User: The target is the bacterial small ribosomal subunit protein uS15.

Target sequence: MVEKKTTNIAEKNNSKKDVKKNDSGSSEFQVTVFTKRIKTLTEHLKINKKDHNTRRGLMRLVGKRKKILSYLKGKSTDRYDSIIKSLGLRR

Starting nanobody, numbered sequentially along the chain: EVQLVESGGGLVQPGGSLRLSCAASGGTSNTIAMGWFRQAPGKEREFVAAIIADGGDTAYADSVKGRFTISADNSKNTAYLQMNSLKPEDTAVYYCAKLNRRLRIDWGQGTLVTVSS

Predicted complex (target, then binder):
Amino acid sequence: MVEKKTTNIAEKNNSKKDVKKNDSGSSEFQVTVFTKRIKTLTEHLKINKKDHNTRRGLMRLVGKRKKILSYLKGKSTDRYDSIIKSLGLRR
Amino acid sequence: EVQLVESGGGLVQPGGSLRLSCAASGGTSNTIAMGWFRQAPGKEREFVAAIIADGGDTAYADSVKGRFTISADNSKNTAYLQMNSLKPEDTAVYYCAKLNRRLRIDWGQGTLVTVSS
């Protein structure tokens, strides 16, 4: 493994990690959006029970929201608790 | 090219009110949500409020719930943040954000809100 290559990637990723950390709040933004879309697709599927493409899309959104919430919980319990309370997603 | 222009910031006494506006232009057909964030000196930028373009659902940070109200005028591609009962701890640069269908976030330049006696 070329140390210069690995070091540069890690340094740039650390800079992106700093920018990603300065994306503080983008997790809340995305969770809010996914929660609304999940609700909308769930209501759609109550009427269109055989819309399997939409059902697959719904399951992907649930998975994405779960990943973002897990990430947020690991970064900041306070932020996690706040958005869960705001969106009514209490444990 | 998306542009977000915030306005309405300023100096206000504790207990006062301000209304922030964020006008979005360029590429606005892909907007699925708008939101407000803030960054106080020495702190990380934090989420304040969001509103979903479709259906108008909202979410708020606990620290502002009951005092701040986000709304939108879709005909003007504009989001508003009504801030009531302002406290010195609300002092920050407030940033508007727009989320598109590809989950990319566009940011405004920020508007300063100072709550001080």

Reply: Every structure and outcome here is a prediction, and none comes from a binding measurement.

User: What does the binder mutation G35E do in the first round?

Reply: Predicted affinity is far lower. The binder's G35 lies just within reach of the target's F29, and with glutamate there the complex cannot be modelled reliably. Glycine has no side chain, so a likely explanation is that glutamate forces both bulk and charge into a tight space beside the aromatic ring. The starting design remains the current lead.

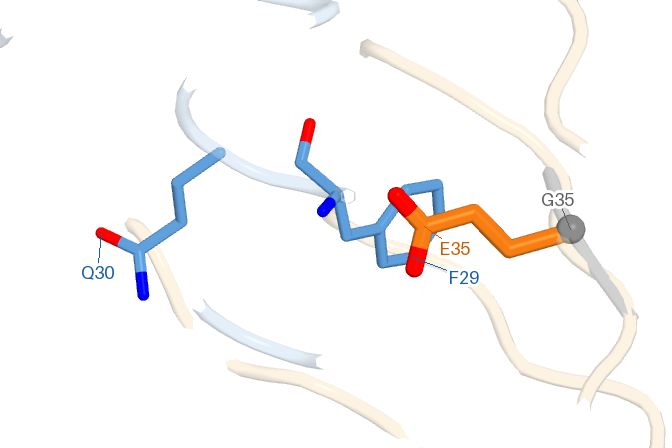
G35E is overlaid on the earlier pose near target F29 and Q30, with the old residue in gray, the new one in orange and the target's residues in blue. Dashes in these pictures mark polar contacts in a single prediction; the discussion ignores those that don't recur across predictions.

User: What about I32L in CDR1 together with L103F in CDR3?

Reply: The pair is expected to help, and this design becomes the current lead. At binder position 103, leucine rests against the target's F34 alone, whereas phenylalanine also reaches its L61 and K64. At position 32, isoleucine's close contact with target V33 gives way to leucine's light contacts with V33, F34 and R37.

The binder also shifts: its D54 forms a salt bridge with target R37, its A33 meets V33 and its L99 meets Q30, while its A97 loosens from F29. The larger ring plausibly covers more nonpolar surface, but this round cannot separate the two mutations.

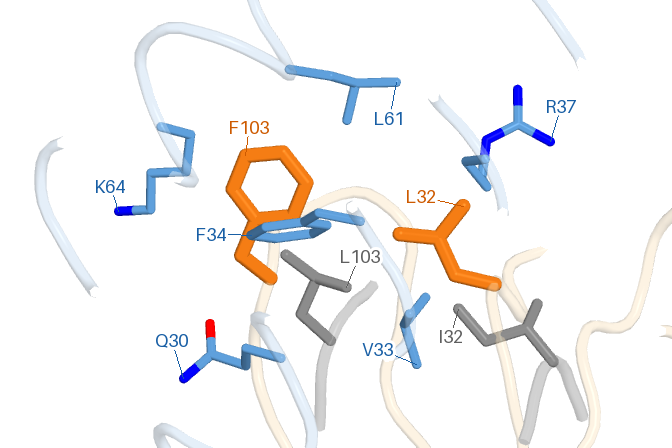
L103F and I32L are shown with target Q30, V33, F34, R37, L61 and K64.

User: With those two carried forward, how does D54E in CDR2 fare?

Reply: It is predicted to be neutral and is not kept. Aspartate and glutamate both form the salt bridge with the target's R37, whose long, flexible side chain can probably accommodate either length of acid.

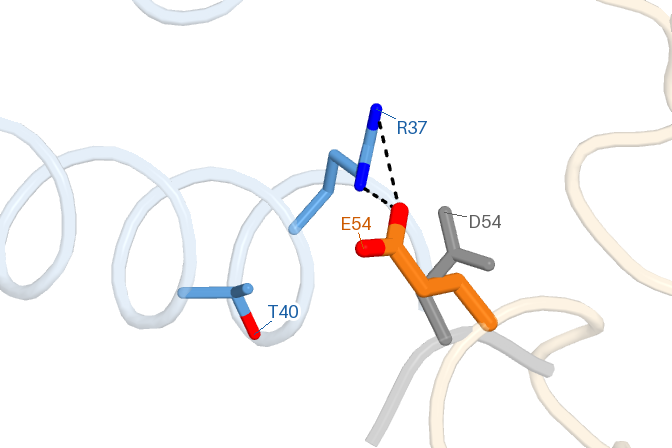
D54E is shown beside target R37 and T40.

User: And L99F in CDR3?

Reply: Predicted affinity is about the same. The binder's L99 sits against target F29, Q30 and V33. Phenylalanine keeps those contacts and adds F34, and binder D57 gains a salt bridge with target K36. The contacts do not explain why these additions bring no benefit. The current lead keeps L99.

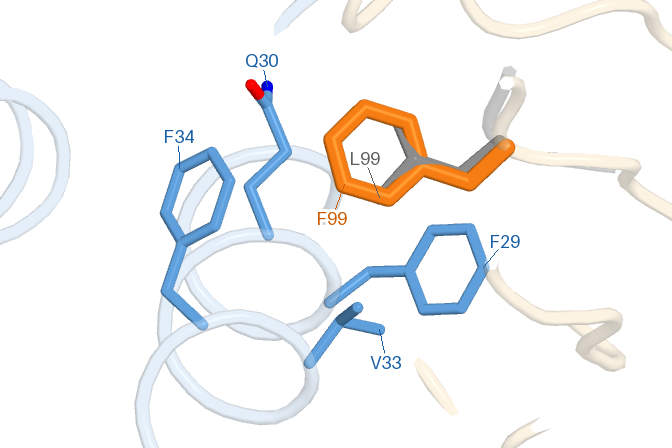
L99F appears among target F29, Q30, V33 and F34.

User: What happens when I52D and D54E are combined in CDR2?

Reply: Together they are expected to hurt, so neither is kept. The binder's I52 lies against target V33 and K36, while aspartate retains only K36. Position 54 loses its salt bridge with target R37, and in the shifted pose binder A59 and A97 meet target T32 and F29, respectively. Since D54E alone is neutral, the cost probably comes from I52D in this setting or from the combination.

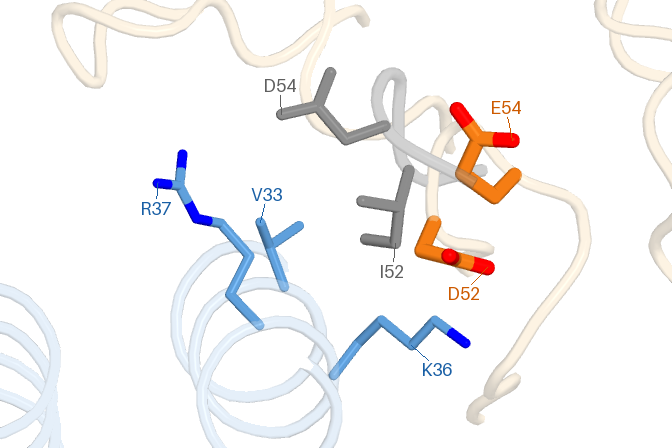
I52D and D54E are shown with target V33, K36 and R37.

User: How about G35W with A97L?

Reply: This pair is predicted to be strongly deleterious and is dropped. Both small binder residues graze the target's F29 in the current lead, and the variant has no dependable binding pose. Two larger side chains may leave the ring no room, though neither can be blamed individually.

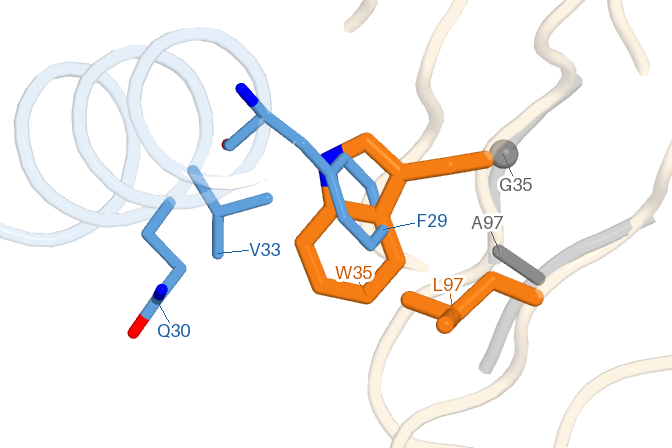
G35W and A97L are overlaid on the earlier pose near target F29, Q30 and V33.

User: What do L32R and G35Y do together?

Reply: Predicted affinity is much lower, and the current lead stands. Binder L32 lightly contacts target V33, F34 and R37, and binder G35 borders F29, but the variant cannot be placed with confidence. Arginine could be repelled by the target's R37, and tyrosine could crowd F29. Crowding would also fit the glutamate and tryptophan results at position 35.

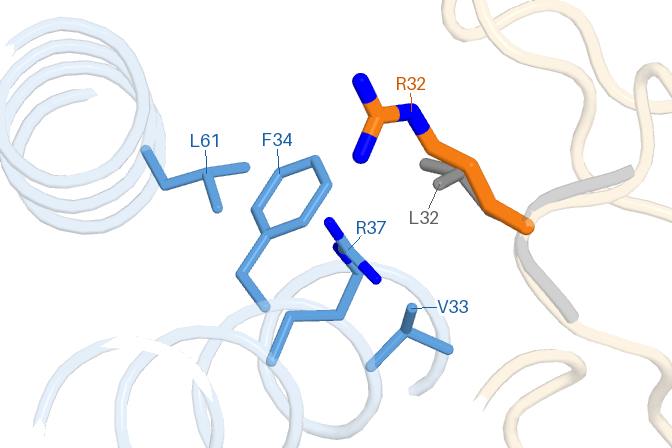
L32R is overlaid on the earlier pose beside target V33, F34, R37 and L61.

User: What is the effect of M34V in CDR1?

Reply: It is expected to make no real difference and is not adopted. Methionine and valine each only brush the target's F29, suggesting that this binder side chain contributes little directly to the interface.

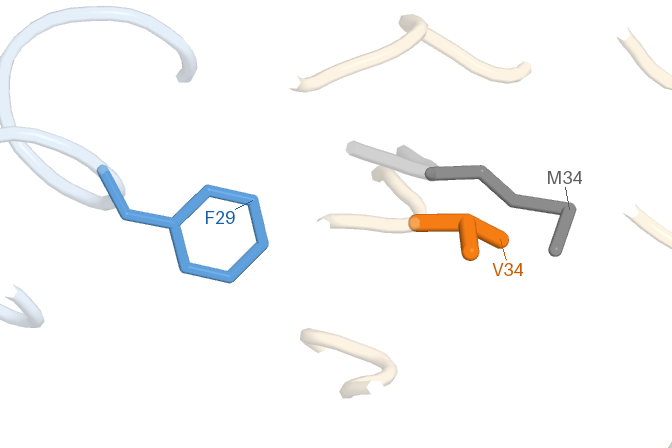
M34V is shown near target F29.

User: And A50V with I52Q in CDR2?

Reply: These mutations are predicted to be deleterious and are left behind. Valine keeps the contact of binder A50 with target F29 and adds T32, but glutamine at 52 gives up target V33 and holds only K36. The binder moves, bringing its F47 against target E28 and breaking the salt bridge between its D54 and target R37. The losses resemble those of I52D with D54E and may outweigh the gains, although either mutation could be responsible.

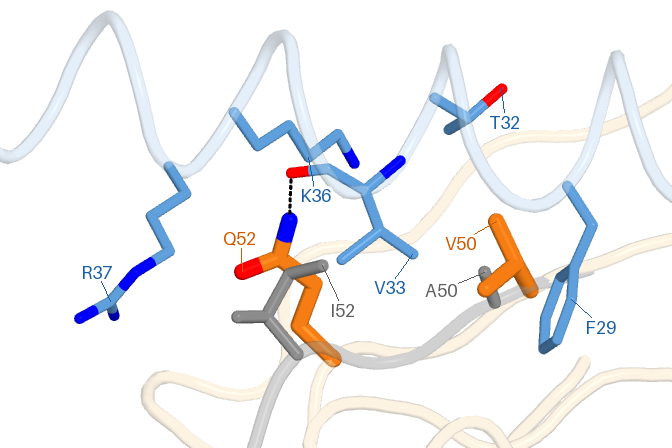
I52Q and A50V appear with target F29, T32, V33, K36 and R37.

User: What comes of L32F with F103R?

Reply: Predicted affinity is essentially unchanged, so the current lead stays. Phenylalanine at 32 settles against target V33, F34, R37 and L61, where leucine makes only glancing contacts. Arginine at 103 keeps target F34 and adds Q30 but loses L61 and K64.

Elsewhere, the changes include a new hydrogen bond from binder D57 to target T40 and lost contacts from binder F47 and L99 to target F29 and V33, respectively. A ring gained at 32 may offset the one lost at 103, since both reach the same nonpolar patch.

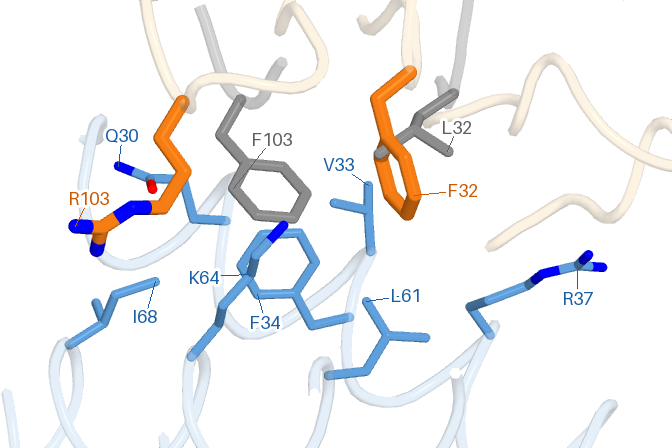
F103R and L32F are shown with target Q30, V33, F34, R37, L61, K64 and I68.

User: How does the round with A33W and M34Y go?

Reply: The pair is expected to hurt badly and is discarded. Binder A33 fits against target F29 and V33, while binder M34 only skims F29. With both replaced by aromatics, no trustworthy pose emerges. Tryptophan probably overfills the space that alanine occupies, though tyrosine could also disturb the nanobody's own fold.

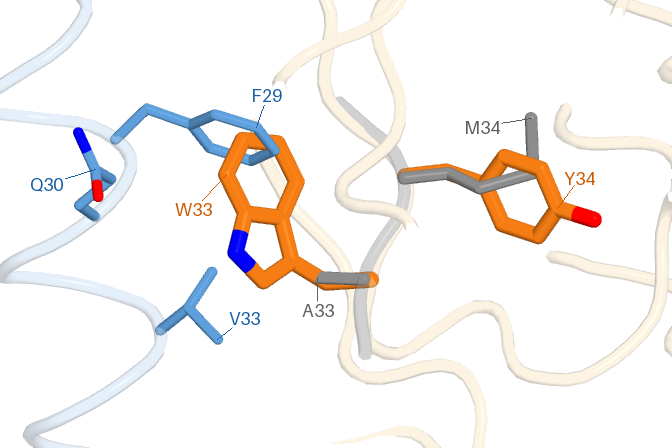
A33W and M34Y are overlaid on the earlier pose near target F29, Q30 and V33.

User: What about R102S in CDR3?

Reply: The mutation is predicted to be neutral and is not carried forward. Binder R102 has no persistent partner on the target, and serine makes only a faint contact with target R60. Binder D57 gains a salt bridge with target K36, again without an overall benefit. Position 102 appears peripheral.

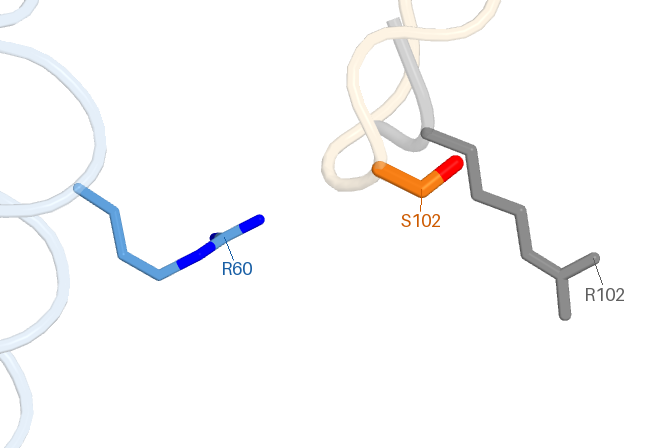
R102S is shown near target R60.

User: And G35V combined with D57E?

Reply: Predicted affinity is far lower, so both are dropped. In the current lead, binder G35 borders target F29 and binder D57 lightly touches target K36 and T40. The variant's placement is too uncertain to assign contacts. D57E may contribute, but every replacement of G35 accompanies a large predicted loss, which suggests that even valine is too big there.

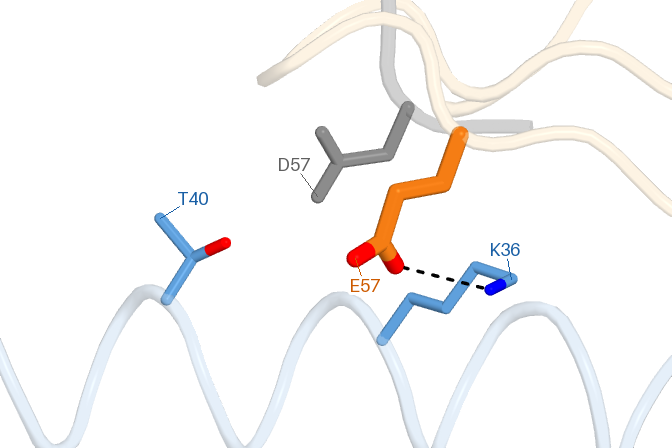
D57E is shown beside target K36 and T40.

User: What do L32S and A59V do?

Reply: They are expected to hurt, and the current lead is unchanged. Serine at 32 keeps a light contact with target V33 but no longer reaches F34 or R37. Valine at 59 presses on target T32, which alanine only grazes. As the pose shifts, binder I52 and A97 gain contacts, but binder A33, F47 and F103 lose their hold on target V33, F29 and K64, respectively. Poorer nonpolar coverage is a plausible cause, and either mutation could underlie it.

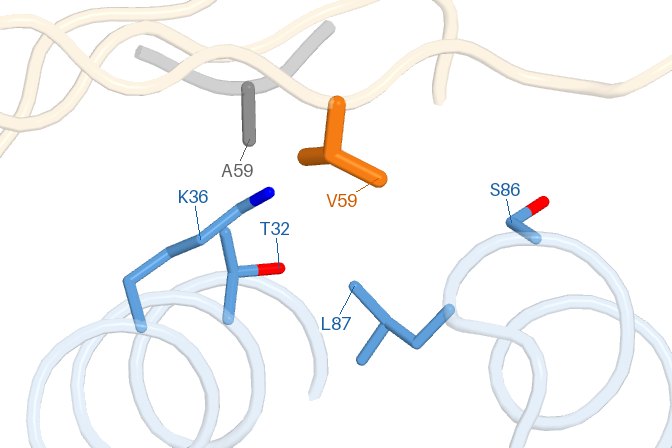
A59V appears with target T32, K36, S86 and L87.

User: How about D57N with F103L?

Reply: Predicted affinity is lower, and neither is kept. Returning binder position 103 to leucine preserves contact with target F34 but gives up L61 and K64. Asparagine at 57 removes a negative charge near target K36 and loses a light contact with T40. The binder also shifts, and its D54 loses the salt bridge with target R37. This fits a useful role for the ring at 103, without isolating it.

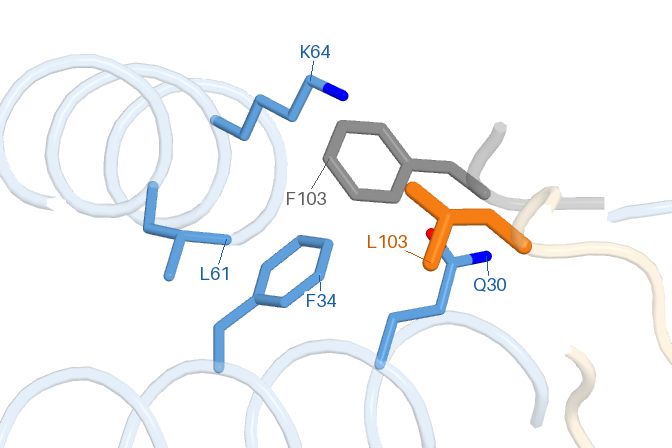
F103L is shown with target Q30, F34, L61 and K64.

User: What happens with L99G and N100S in CDR3?

Reply: The pair is predicted to be strongly beneficial, and the variant becomes the current lead. Binder L99 lies against target F29, Q30 and V33, whereas glycine only brushes F29 and V33. Serine at 100 lightly touches V33, where asparagine has no lasting contact.

The binder settles into a new pose, with its L32 against target K36, its F47 against E28 and its A50 against T32. In exchange, its I52 leaves target V33, its F103 leaves K64 and its D54 loses the bridge to R37. Removing the leucine may let the target helix seat better, or glycine may free the loop to bend differently. Neither mutation can be credited alone.

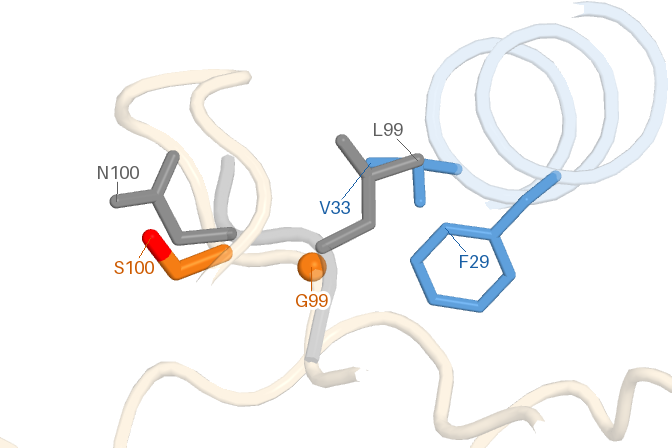
L99G and N100S are shown near target F29 and V33, with the old binder overlaid on the new pose.

User: On that design, what does I52D do by itself?

Reply: Predicted affinity is higher, and the mutation joins the current lead. Binder I52 now contacts target T32 and K36, and aspartate keeps only K36. Binder L32 also gains contact with target R37, and binder D57 with target L87.

A negative charge plausibly suits the neighboring lysine, although D52 itself is not modelled as forming a salt bridge. In the earlier round with D54E, replacing I52 costs a contact with target V33, whereas here that contact is already gone. The different pose, or the absence of D54E, may explain the opposite outcome.

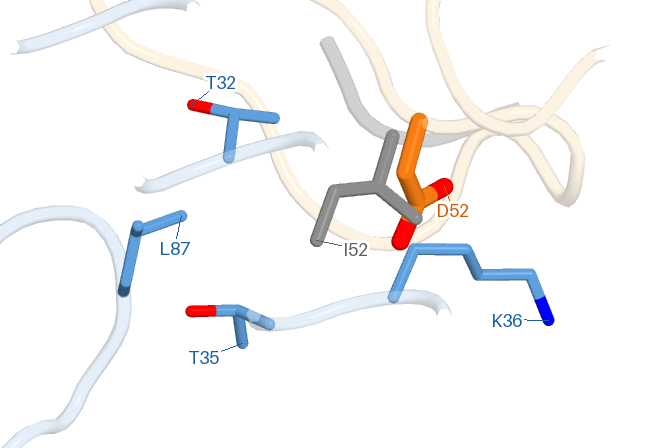
I52D is shown with target T32, T35, K36 and L87.

User: What about A33Y with R101W?

Reply: This combination is expected to hurt severely and is not kept. Binder A33 nestles against target F29 and V33, and binder R101 lies against target R37 despite their like charges. The variant yields no reliable pose. Any relief from removing that repulsion is probably overwhelmed by crowding at 33, as suspected with A33W, though tryptophan at 101 may carry its own cost.

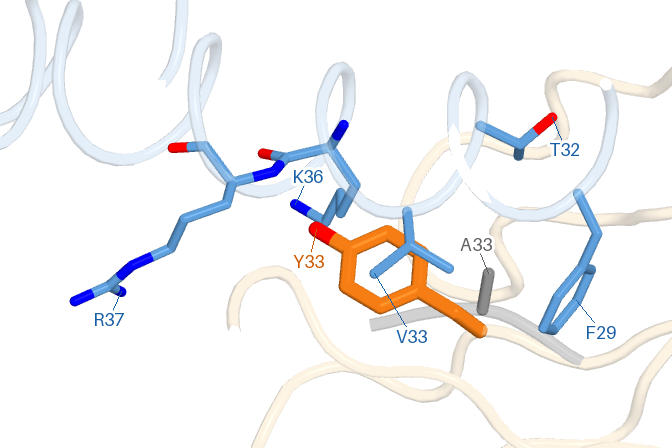
A33Y is overlaid on the earlier pose near target F29, T32, V33, K36 and R37.

User: And S100Y?

Reply: It is predicted to be deleterious, so serine stays. Both residues make only slight contact with target V33. The variant adds a contact from binder F47 to target G25 and a backbone hydrogen bond between binder Y60 and target S82, so the contacts do not account for the loss.

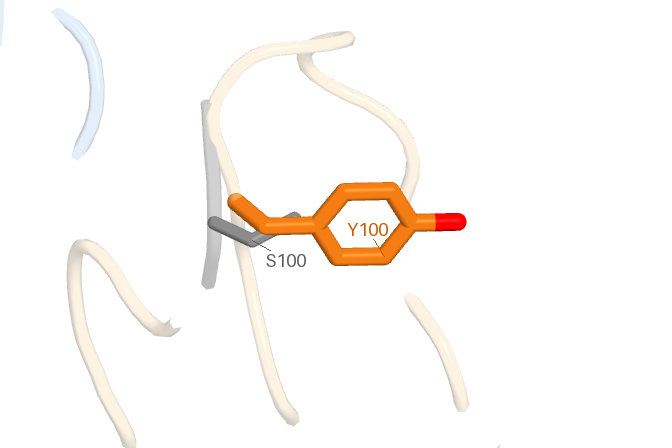
S100Y is shown with no target residue close enough to be drawn.

User: Which design is best overall?

Reply: It carries I32L, I52D, L99G, N100S and L103F. Its predicted affinity is far higher than the starting design's, and its interface is modelled with confidence.

Final sequence: EVQLVESGGGLVQPGGSLRLSCAASGGTSNTLAMGWFRQAPGKEREFVAAIDADGGDTAYADSVKGRFTISADNSKNTAYLQMNSLKPEDTAVYYCAKGSRRFRIDWGQGTLVTVSS

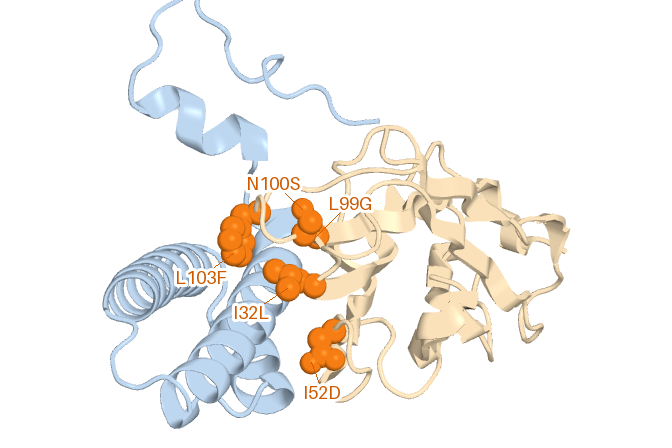
The whole final complex is shown with the target in pale blue, the binder in pale orange and the side chains that differ from the start as orange spheres.

User: What does this target want from a binder?

Reply: The predictions favor a nonpolar cradle with room for the target's F29 and V33. Small binder residues A33, G35, A50 and A97 line it, while F37, F47 and I105 also surround F29. Glycine at 99 and serine at 100 are favored as a pair. Alongside, the favored combination is a hydrophobic residue at binder position 32 and a ring at 103 that reaches target F34 and L61.

Acidic CDR2 residues appear to suit the target's lysines. In the final model, binder D52 lies against target K36, D54 forms a salt bridge with that lysine and D57 forms one with target K39. In the framework, binder D62 hydrogen-bonds to target S82.

The predictions argue against enlarging binder G35 or placing bulky aromatics at 33 or 100, although the evidence at 33 comes only from paired mutations. Extra contacts alone do not reliably raise predicted affinity, and leaving space for the target's F29 appears to matter more.